Shaping a nanobody to the helical face of a PqqA binding protein

A helical surface rich in alanine offers a binder only small methyl groups to grip, while the charged residues around them favor either water or a polar partner. The site studied here, on the PqqA binding protein from Acidocella, posed this problem to a nanobody. All structures and binding outcomes were computed, not measured.

Target sequence: MRVTGETVPRLRRGVRRQFDKARDTAVLMAPERVVVLDEIADAIVTACDGQRNIADIVALLAARYQAPVEEIDGDVREFLEGLAESALVTL

Starting nanobody: QVQLQESGGGLVQAGGSLRLSCTTSGLSESIRILSWFRQAPGEEREFVGAISYRGDITDYADSVKGRFTISRDNAKNTFYLQMNSLKTEDTAVYYCAATVLVDKDRLKGVVYWGQGTQVTVSS

Here is the predicted structure of the unmutated complex.
Amino acid sequence: MRVTGETVPRLRRGVRRQFDKARDTAVLMAPERVVVLDEIADAIVTACDGQRNIADIVALLAARYQAPVEEIDGDVREFLEGLAESALVTL
Amino acid sequence: QVQLQESGGGLVQAGGSLRLSCTTSGLSESIRILSWFRQAPGEEREFVGAISYRGDITDYADSVKGRFTISRDNAKNTFYLQMNSLKTEDTAVYYCAATVLVDKDRLKGVVYWGQGTQVTVSS
């Protein structure tokens, strides 16, 4: 399956973002696991609202973090593909 | 080329309101995101908020959520930053910016900047 700028990422059922007070950080909660989110990973997960495509997410995050679009595009795709391999996101 | 020009800056008392305008010209259909940034003396430039070109997506820095609103008027090629409940820490030069994406399969972007407009919030 080819991921493009038009792909709309969506968290799978039962997966949600929350703040983990014990770790003092954001996490992605799933039925059998916890994924710790650094600042960029948390921003990506938060931007995945089931409505935004990857192009929108990348442009928004590049503006928010004042980073090159190409760098954000690489980071977003790498992270979301990793979550998809772990069955946490659909692409 | 996209060109941006800010207007509407000035001096305002804390608790007051001010509306900034940014007029865009050039390749407007290629613009994906329109953004506001600010920079206080001796500080790094800070993201304030953004709106998608079609107006259906907005995002704001936590420090301004609930007080600032970004909107667009596509008929005038203008977007706005409405600033309410202003605080002295909002004092800065405000910049508008446009992010243009030039390749949808392998995303590449160019950011165009305005000249900046000073906002000063007195106590």
């Amino acid at each position: 399956m080819r991921v493009t700028g038009e792909t709309v990422p969506r968290l799978r059922r039962g997966v949600r973002r929350q703040f983990d007070k014990a770790r003092d950080t954001a996490v992605l909660m799933a039925p059998e696991r916890v994924v710790v989110l650094d600042e960029i990973a948390d921003a990506i997960v938060t931007a995945c609202d089931g409505q935004r495509n990857i192009a929108d997410i990348v442009a928004l995050l590049a503006a928010r973090y004042q980073a090159p679009v190409e760098e954000i595009d690489g980071d977003v795709r790498e992270f979301l593909e990793g979550l998809a391999e772990s069955a946490l996101v659909t692409l | 080329q996209v060109q941006l020009q800010e207007s509407g800056g000035g001096l305002v008392q804390a608790g007051g309101s001010l509306r900034l305008s940014c007029t865009t010209s050039g390749l407007s259909e290629s613009i994906r995101i329109l953004s506001w940034f600010r920079q206080a003396p001796g500080e790094e430039r800070e993201f304030v908020g953004a709106i998608s070109y079609r107006g259906d997506i907005t995002d704001y820095a936590d420090s301004v959520k609930g007080r600032f609103t970004i909107s667009r008027d596509n008929a005038k090629n203008t977007f706005y930053l409405q600033m309410n409940s202003l605080k002295t820490e909002d004092t800065a030069v405000y910049y508008c910016a446009a992010t243009v994406l030039v390749d949808k399969d392998r995303l590449k972007g160019v950011v165009y900047w305005g000249q900046g407009t000073q906002v000063t919030v007195s106590s």

Residues were numbered sequentially along each chain, not by an antibody scheme. Initially, binder I33, F37, F47, L101 and L107 covered a strip containing target A55, A59 and A63. Binder R32 and D59 formed salt bridges with target D56 and R64, respectively. Each step was made on the best design so far, called the parent, and all replacements were in the binder.

Step 1, I33G+I57L+L101W, gave a far poorer predicted binder. Binder I33 had rested on target A59, I57 on target R52 and D56, and L101 on target A55, A59 and V69. The variant could not be placed reliably. Glycine removes a nonpolar side chain and tryptophan demands extra room, so either could have spoiled the fit.

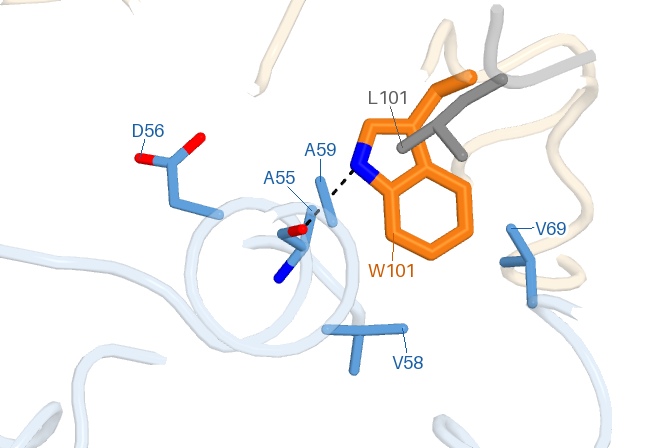
L101W beside target A55, A59 and V69, with the old side chain gray, the new one orange and target residues blue. Dashes in these pictures mark polar contacts in a single prediction; the discussion ignores those that don't recur across predictions.

In step 2, S35Y+L101I+D105T sharply reduced predicted binding. The new tyrosine lay against target A59 and A63 and hydrogen-bonded to the A59 backbone. However, binder I101 no longer reached target V69, T105 lacked the aspartate's salt bridge to target R2, and binder F37 and F47 each lost packing. The tyrosine may have gained its contacts at its neighbors' expense.

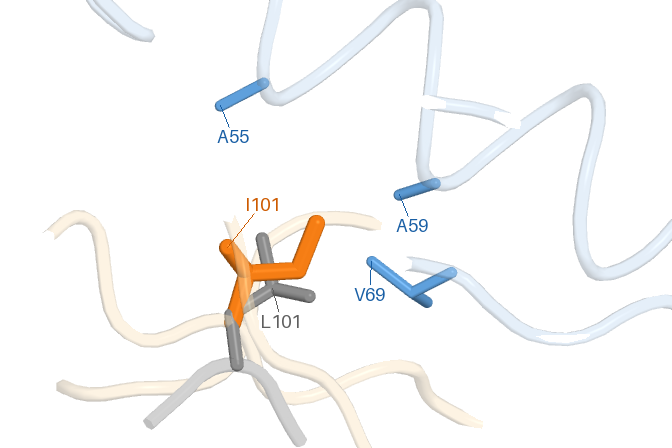
L101I with target A55, A59 and V69.

With R32S+G109S in step 3, the modelled interface deteriorated severely, and no dependable binding geometry emerged. Serine has neither the length nor the charge with which binder R32 had covered target A55 and paired with target D56. That was a plausible cause, although the side chain added near target V69 may also have interfered.

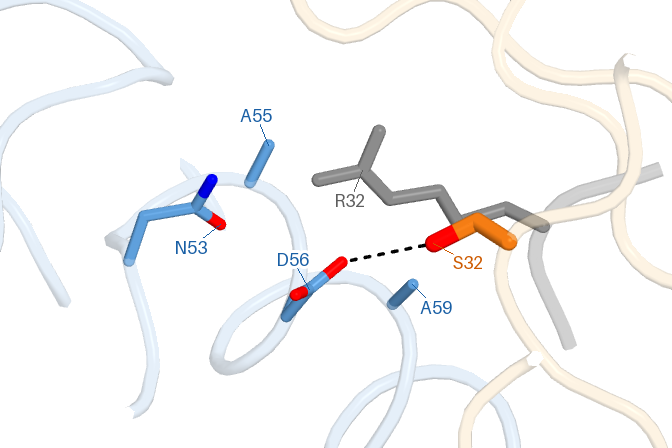
R32S with target N53, A55, D56 and A59.

Step 4, I33M+V111F, improved predicted binding. In CDR1, methionine kept the isoleucine's contact with target A59 and extended to target L60. In CDR3, phenylalanine reached target A62 and A63, whereas valine had made no lasting contact. Binder D59 also switched its salt bridge from target R64 to target R52. Longer nonpolar side chains probably covered the low alanine surface more fully. Both replacements were carried into the new parent.

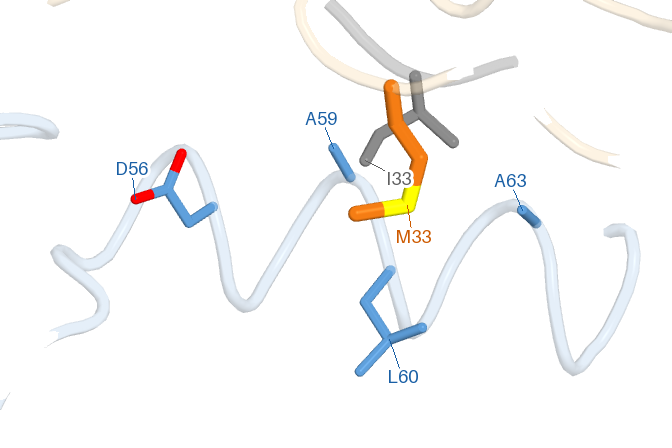
I33M with target D56, A59, L60 and A63.

L107E+G109L, in step 5, was expected to make a much weaker binder. Binder L107 had nestled among target I54, A55, V58 and D73; glutamate instead engaged target R77 and the backbone of G5. The new leucine touched target V58 and V69, while binder L101 lost its hold on target A55 and V69. This suggested that binder L101 and L109 competed for space.

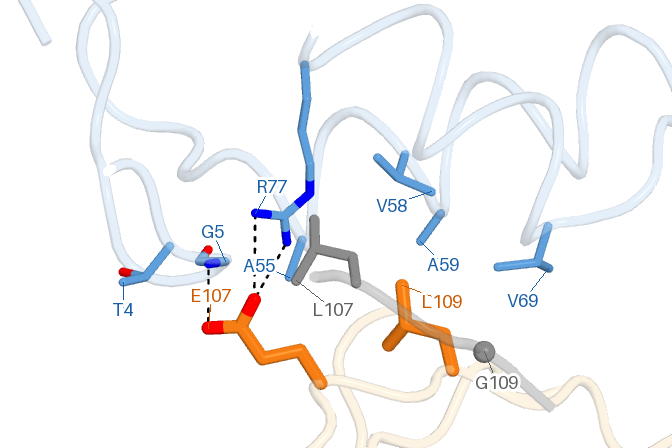
L107E+G109L near target G5, V58, V69 and R77, with the old binder laid onto the new pose.

Step 6 introduced M33T+R106S+F111D, and predicted binding fell steeply. Threonine retained target A59 but not L60, and aspartate gave up the ring's contacts with target A62 and A63. Binder position 106 only grazed the target before and after. Lost nonpolar coverage was a likely explanation, since a carboxylate is a poor partner for methyl groups.

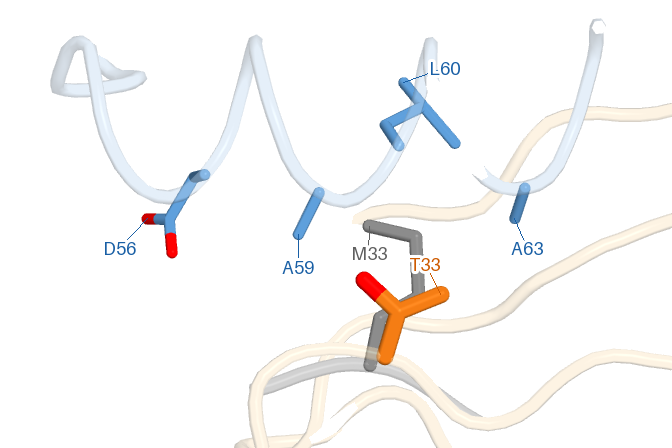
M33T with target D56, A59, L60 and A63.

After I57T+L101F+K108E in step 7, predicted binding was essentially unchanged, and the parent was retained. Threonine lay against target R52 as isoleucine had. Phenylalanine kept target A55 and V69 and added A59, while glutamate lost the lysine's contact with target E70, as might be expected of like charges. Gains and losses may have cancelled.

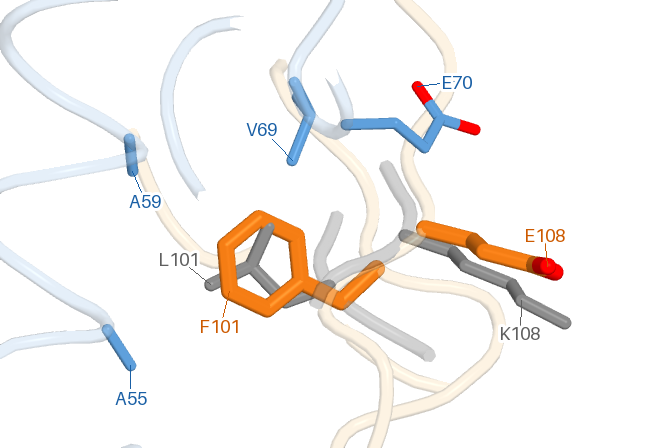
L101F+K108E with target A55, A59, V69 and E70.

Step 8, D59Q+T99S, yielded a far poorer predicted binder with no reliable placement. Binder D59 had paired with target R52 and touched target L60, and binder T99 had touched target A59. Glutamine removed a charge and serine a methyl group, so either modest change could have cost a useful interaction.

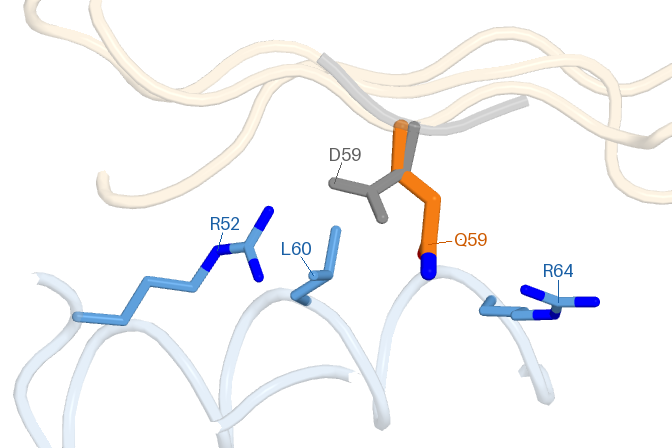
D59Q with target R52, L60 and R64.

T58H+G109H greatly reduced predicted binding in step 9. Binder T58 and G109 had only brushed target R52 and V69, respectively, and the variant's position was uncertain, so contacts did not explain the result. A rigid ring may have been hard to fit where glycine had been.

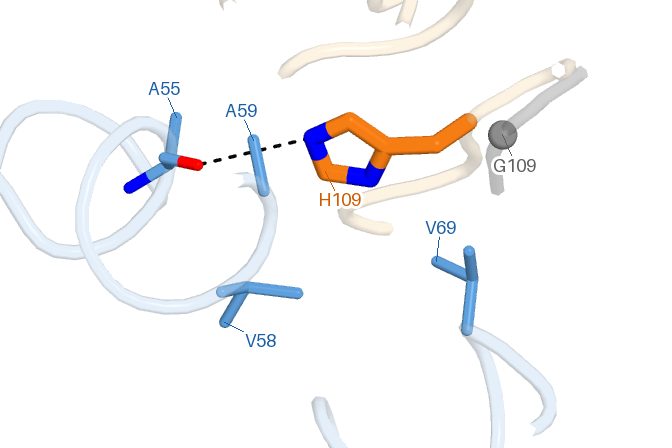
G109H with target A55, V58, A59 and V69.

In step 10, I57Q+T58I+R106Y gave a better predicted binder. Glutamine preserved the packing on target R52 and added a hydrogen bond, for which its amide oxygen is a natural acceptor. Binder I58 made no persistent contact, and Y106 skimmed target D73 and R77 as arginine had. The hydrogen bond was the visible gain, though its contribution was not isolated. All three replacements entered the parent.

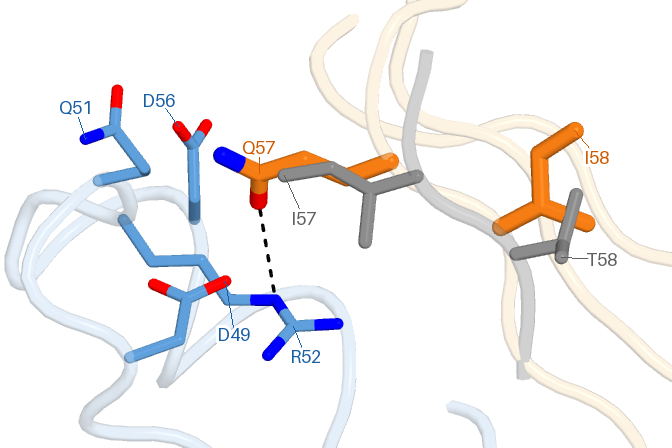
I57Q+T58I with target D49, Q51, R52 and D56.

Step 11 tested S35N+A50F, and the modelled interface deteriorated markedly. Asparagine, like serine, scarcely met target A63. Phenylalanine pressed on target L60, but binder D59 lost both that residue and its salt bridge to target R52, and binder R45 lost a hydrogen bond to target Q66. The ring seemed to displace contacts worth more than its own.

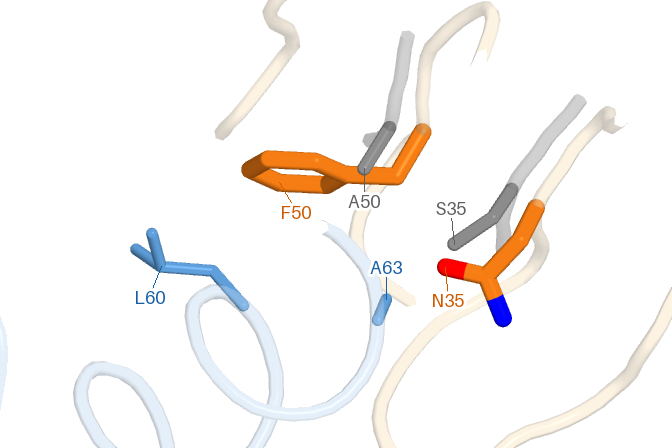
S35N+A50F with target L60 and A63.

With L101V+L107D in step 12, the design was expected to be a far weaker binder. Valine fell short of target A55 and V69. Aspartate surrendered the leucine's packing and backbone hydrogen bond and placed a negative charge beside target D73. Repulsion with no compensating salt bridge probably compounded the loss of nonpolar contact.

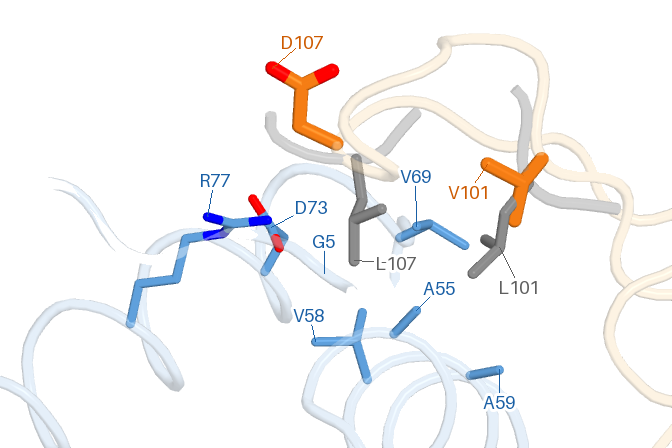
L101V+L107D with target A55, V69, D73 and R77.

L107H+K108N left predicted binding about level in step 13 and was not kept. Histidine abandoned target I54, A55 and V58 but hydrogen-bonded to target D73 and lay against D73 and R77. Asparagine loosened the contact with target E70, while binder D105 gained a salt bridge to target R77. Polar contacts apparently could stand in for the leucine's packing.

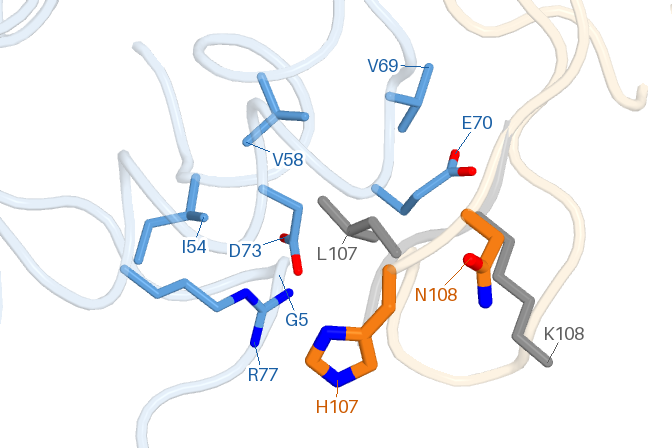
L107H+K108N with target V58, E70, D73 and R77.

The modelled interface improved in step 14, with L34V+S52R+L107E.

Binder V34, like the leucine before it, made no lasting contact. The new binder R52 formed a salt bridge with target D56, which serine had not reached. Binder E107 paired with target R77 despite lying near the like charge of D73, and binder Y106 settled on target G5, E6 and A55. These gains apparently outweighed losses that included the hydrogen bond from binder Q57. The design became the parent. Since L107E had also appeared in step 5, its value probably depended on its companions, or it was simply tolerated here.

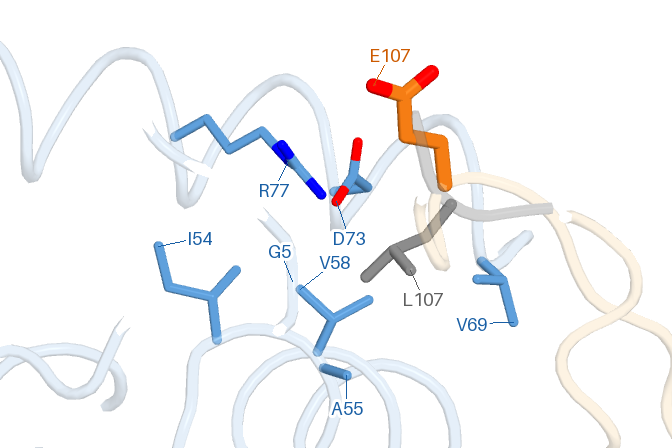
L107E with target I54, A55, V58, D73 and R77.

Step 15, R32Y+A50I+Y106S, reduced predicted binding by a wide margin. Tyrosine covered target A55 and A59 but offered target D56 only a hydrogen bond in place of a salt bridge. Isoleucine took up target L60 as binder M33 lost it, recalling the displacement in step 11. Serine relinquished target G5, E6 and A55. Any of the three could have contributed.

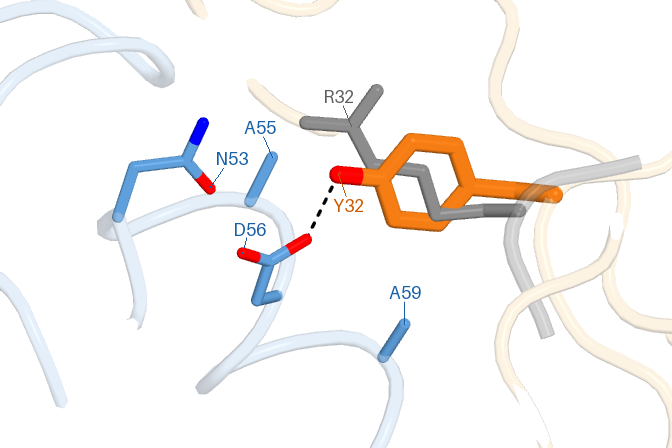
R32Y with target N53, A55, D56 and A59.

In step 16, L101A+G109L made little difference to predicted binding, so the parent stayed. Alanine withdrew from target A55, while the new leucine covered target A55, V58, A59 and V69. Together with step 5, this suggested that the patch could accept a leucine from either binder position more readily than from both.

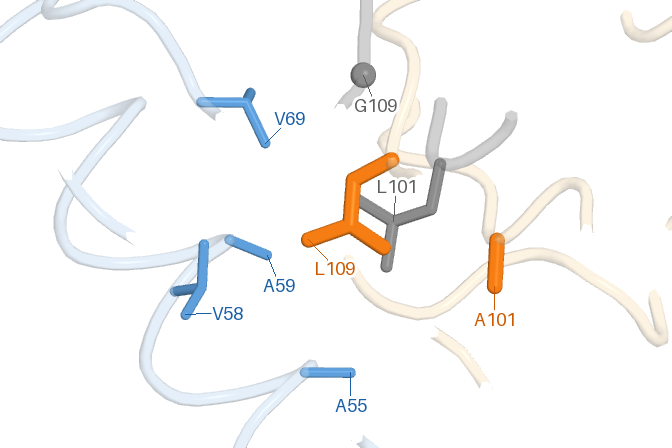
L101A+G109L with target A55, V58, A59 and V69.

Step 17, S35P+D59N, produced a much poorer predicted binder that could not be positioned with confidence. Asparagine resembles aspartate in shape but lacks the charge that had paired with target R52. Binder S35 had hardly touched target A63, yet proline there could have distorted the nanobody's own strand, so the cause remained ambiguous.

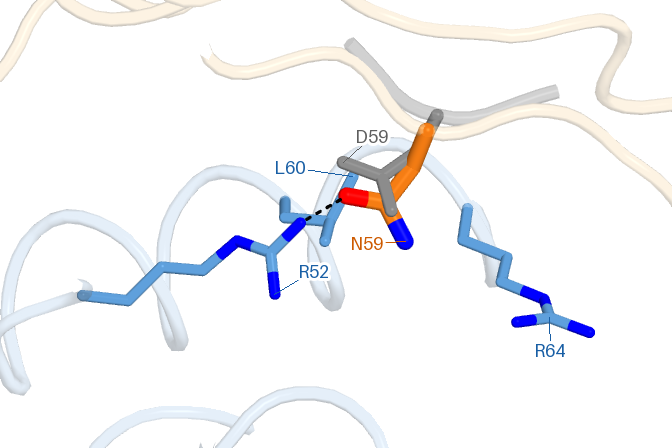
D59N with target R52, L60 and R64.

The best design was that of step 14, carrying I33M+L34V+S52R+I57Q+T58I+R106Y+L107E+V111F. It was expected to be a far stronger binder than the starting nanobody, and its interface was modelled with confidence.

Final sequence: QVQLQESGGGLVQAGGSLRLSCTTSGLSESIRMVSWFRQAPGEEREFVGAIRYRGDQIDYADSVKGRFTISRDNAKNTFYLQMNSLKTEDTAVYYCAATVLVDKDYEKGVFYWGQGTQVTVSS

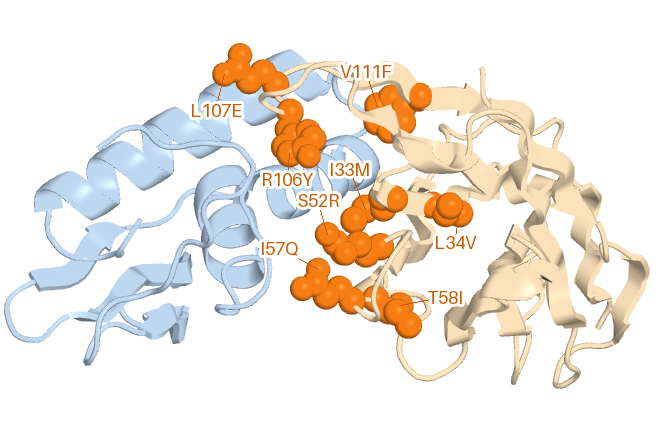
The whole final complex, with the target pale blue, the binder pale orange and side chains that differ from the start as orange spheres.

The predictions favored long or aromatic side chains over the target's alanine strip. Binder M33 covered target A59 and L60, F111 covered target A62 and A63, and L101 and Y106 met at target A55. The binder's framework residues F37, R45, F47 and Y60, never varied, held target A63, R64 and Q66. Around this center, the favored design supplied complementary polar groups: arginines at binder positions 32 and 52 for target D56, and aspartate at 59 with glutamine at 57 for target R52. Binder position 107 could offer nonpolar packing through leucine or, in suitable company, polar contacts through histidine or glutamate.

The predictions disfavored designs that removed the charge at binder position 32 or 59, replaced S35, enlarged A50, put short polar residues at 33, 106 or 111, or placed aspartate at 107. They also disfavored a side chain at 109 while L101 remained. Because replacements always came in groups, these were patterns and not isolated effects. Added bulk was generally favored where it reached uncovered target surface without dislodging a neighbor.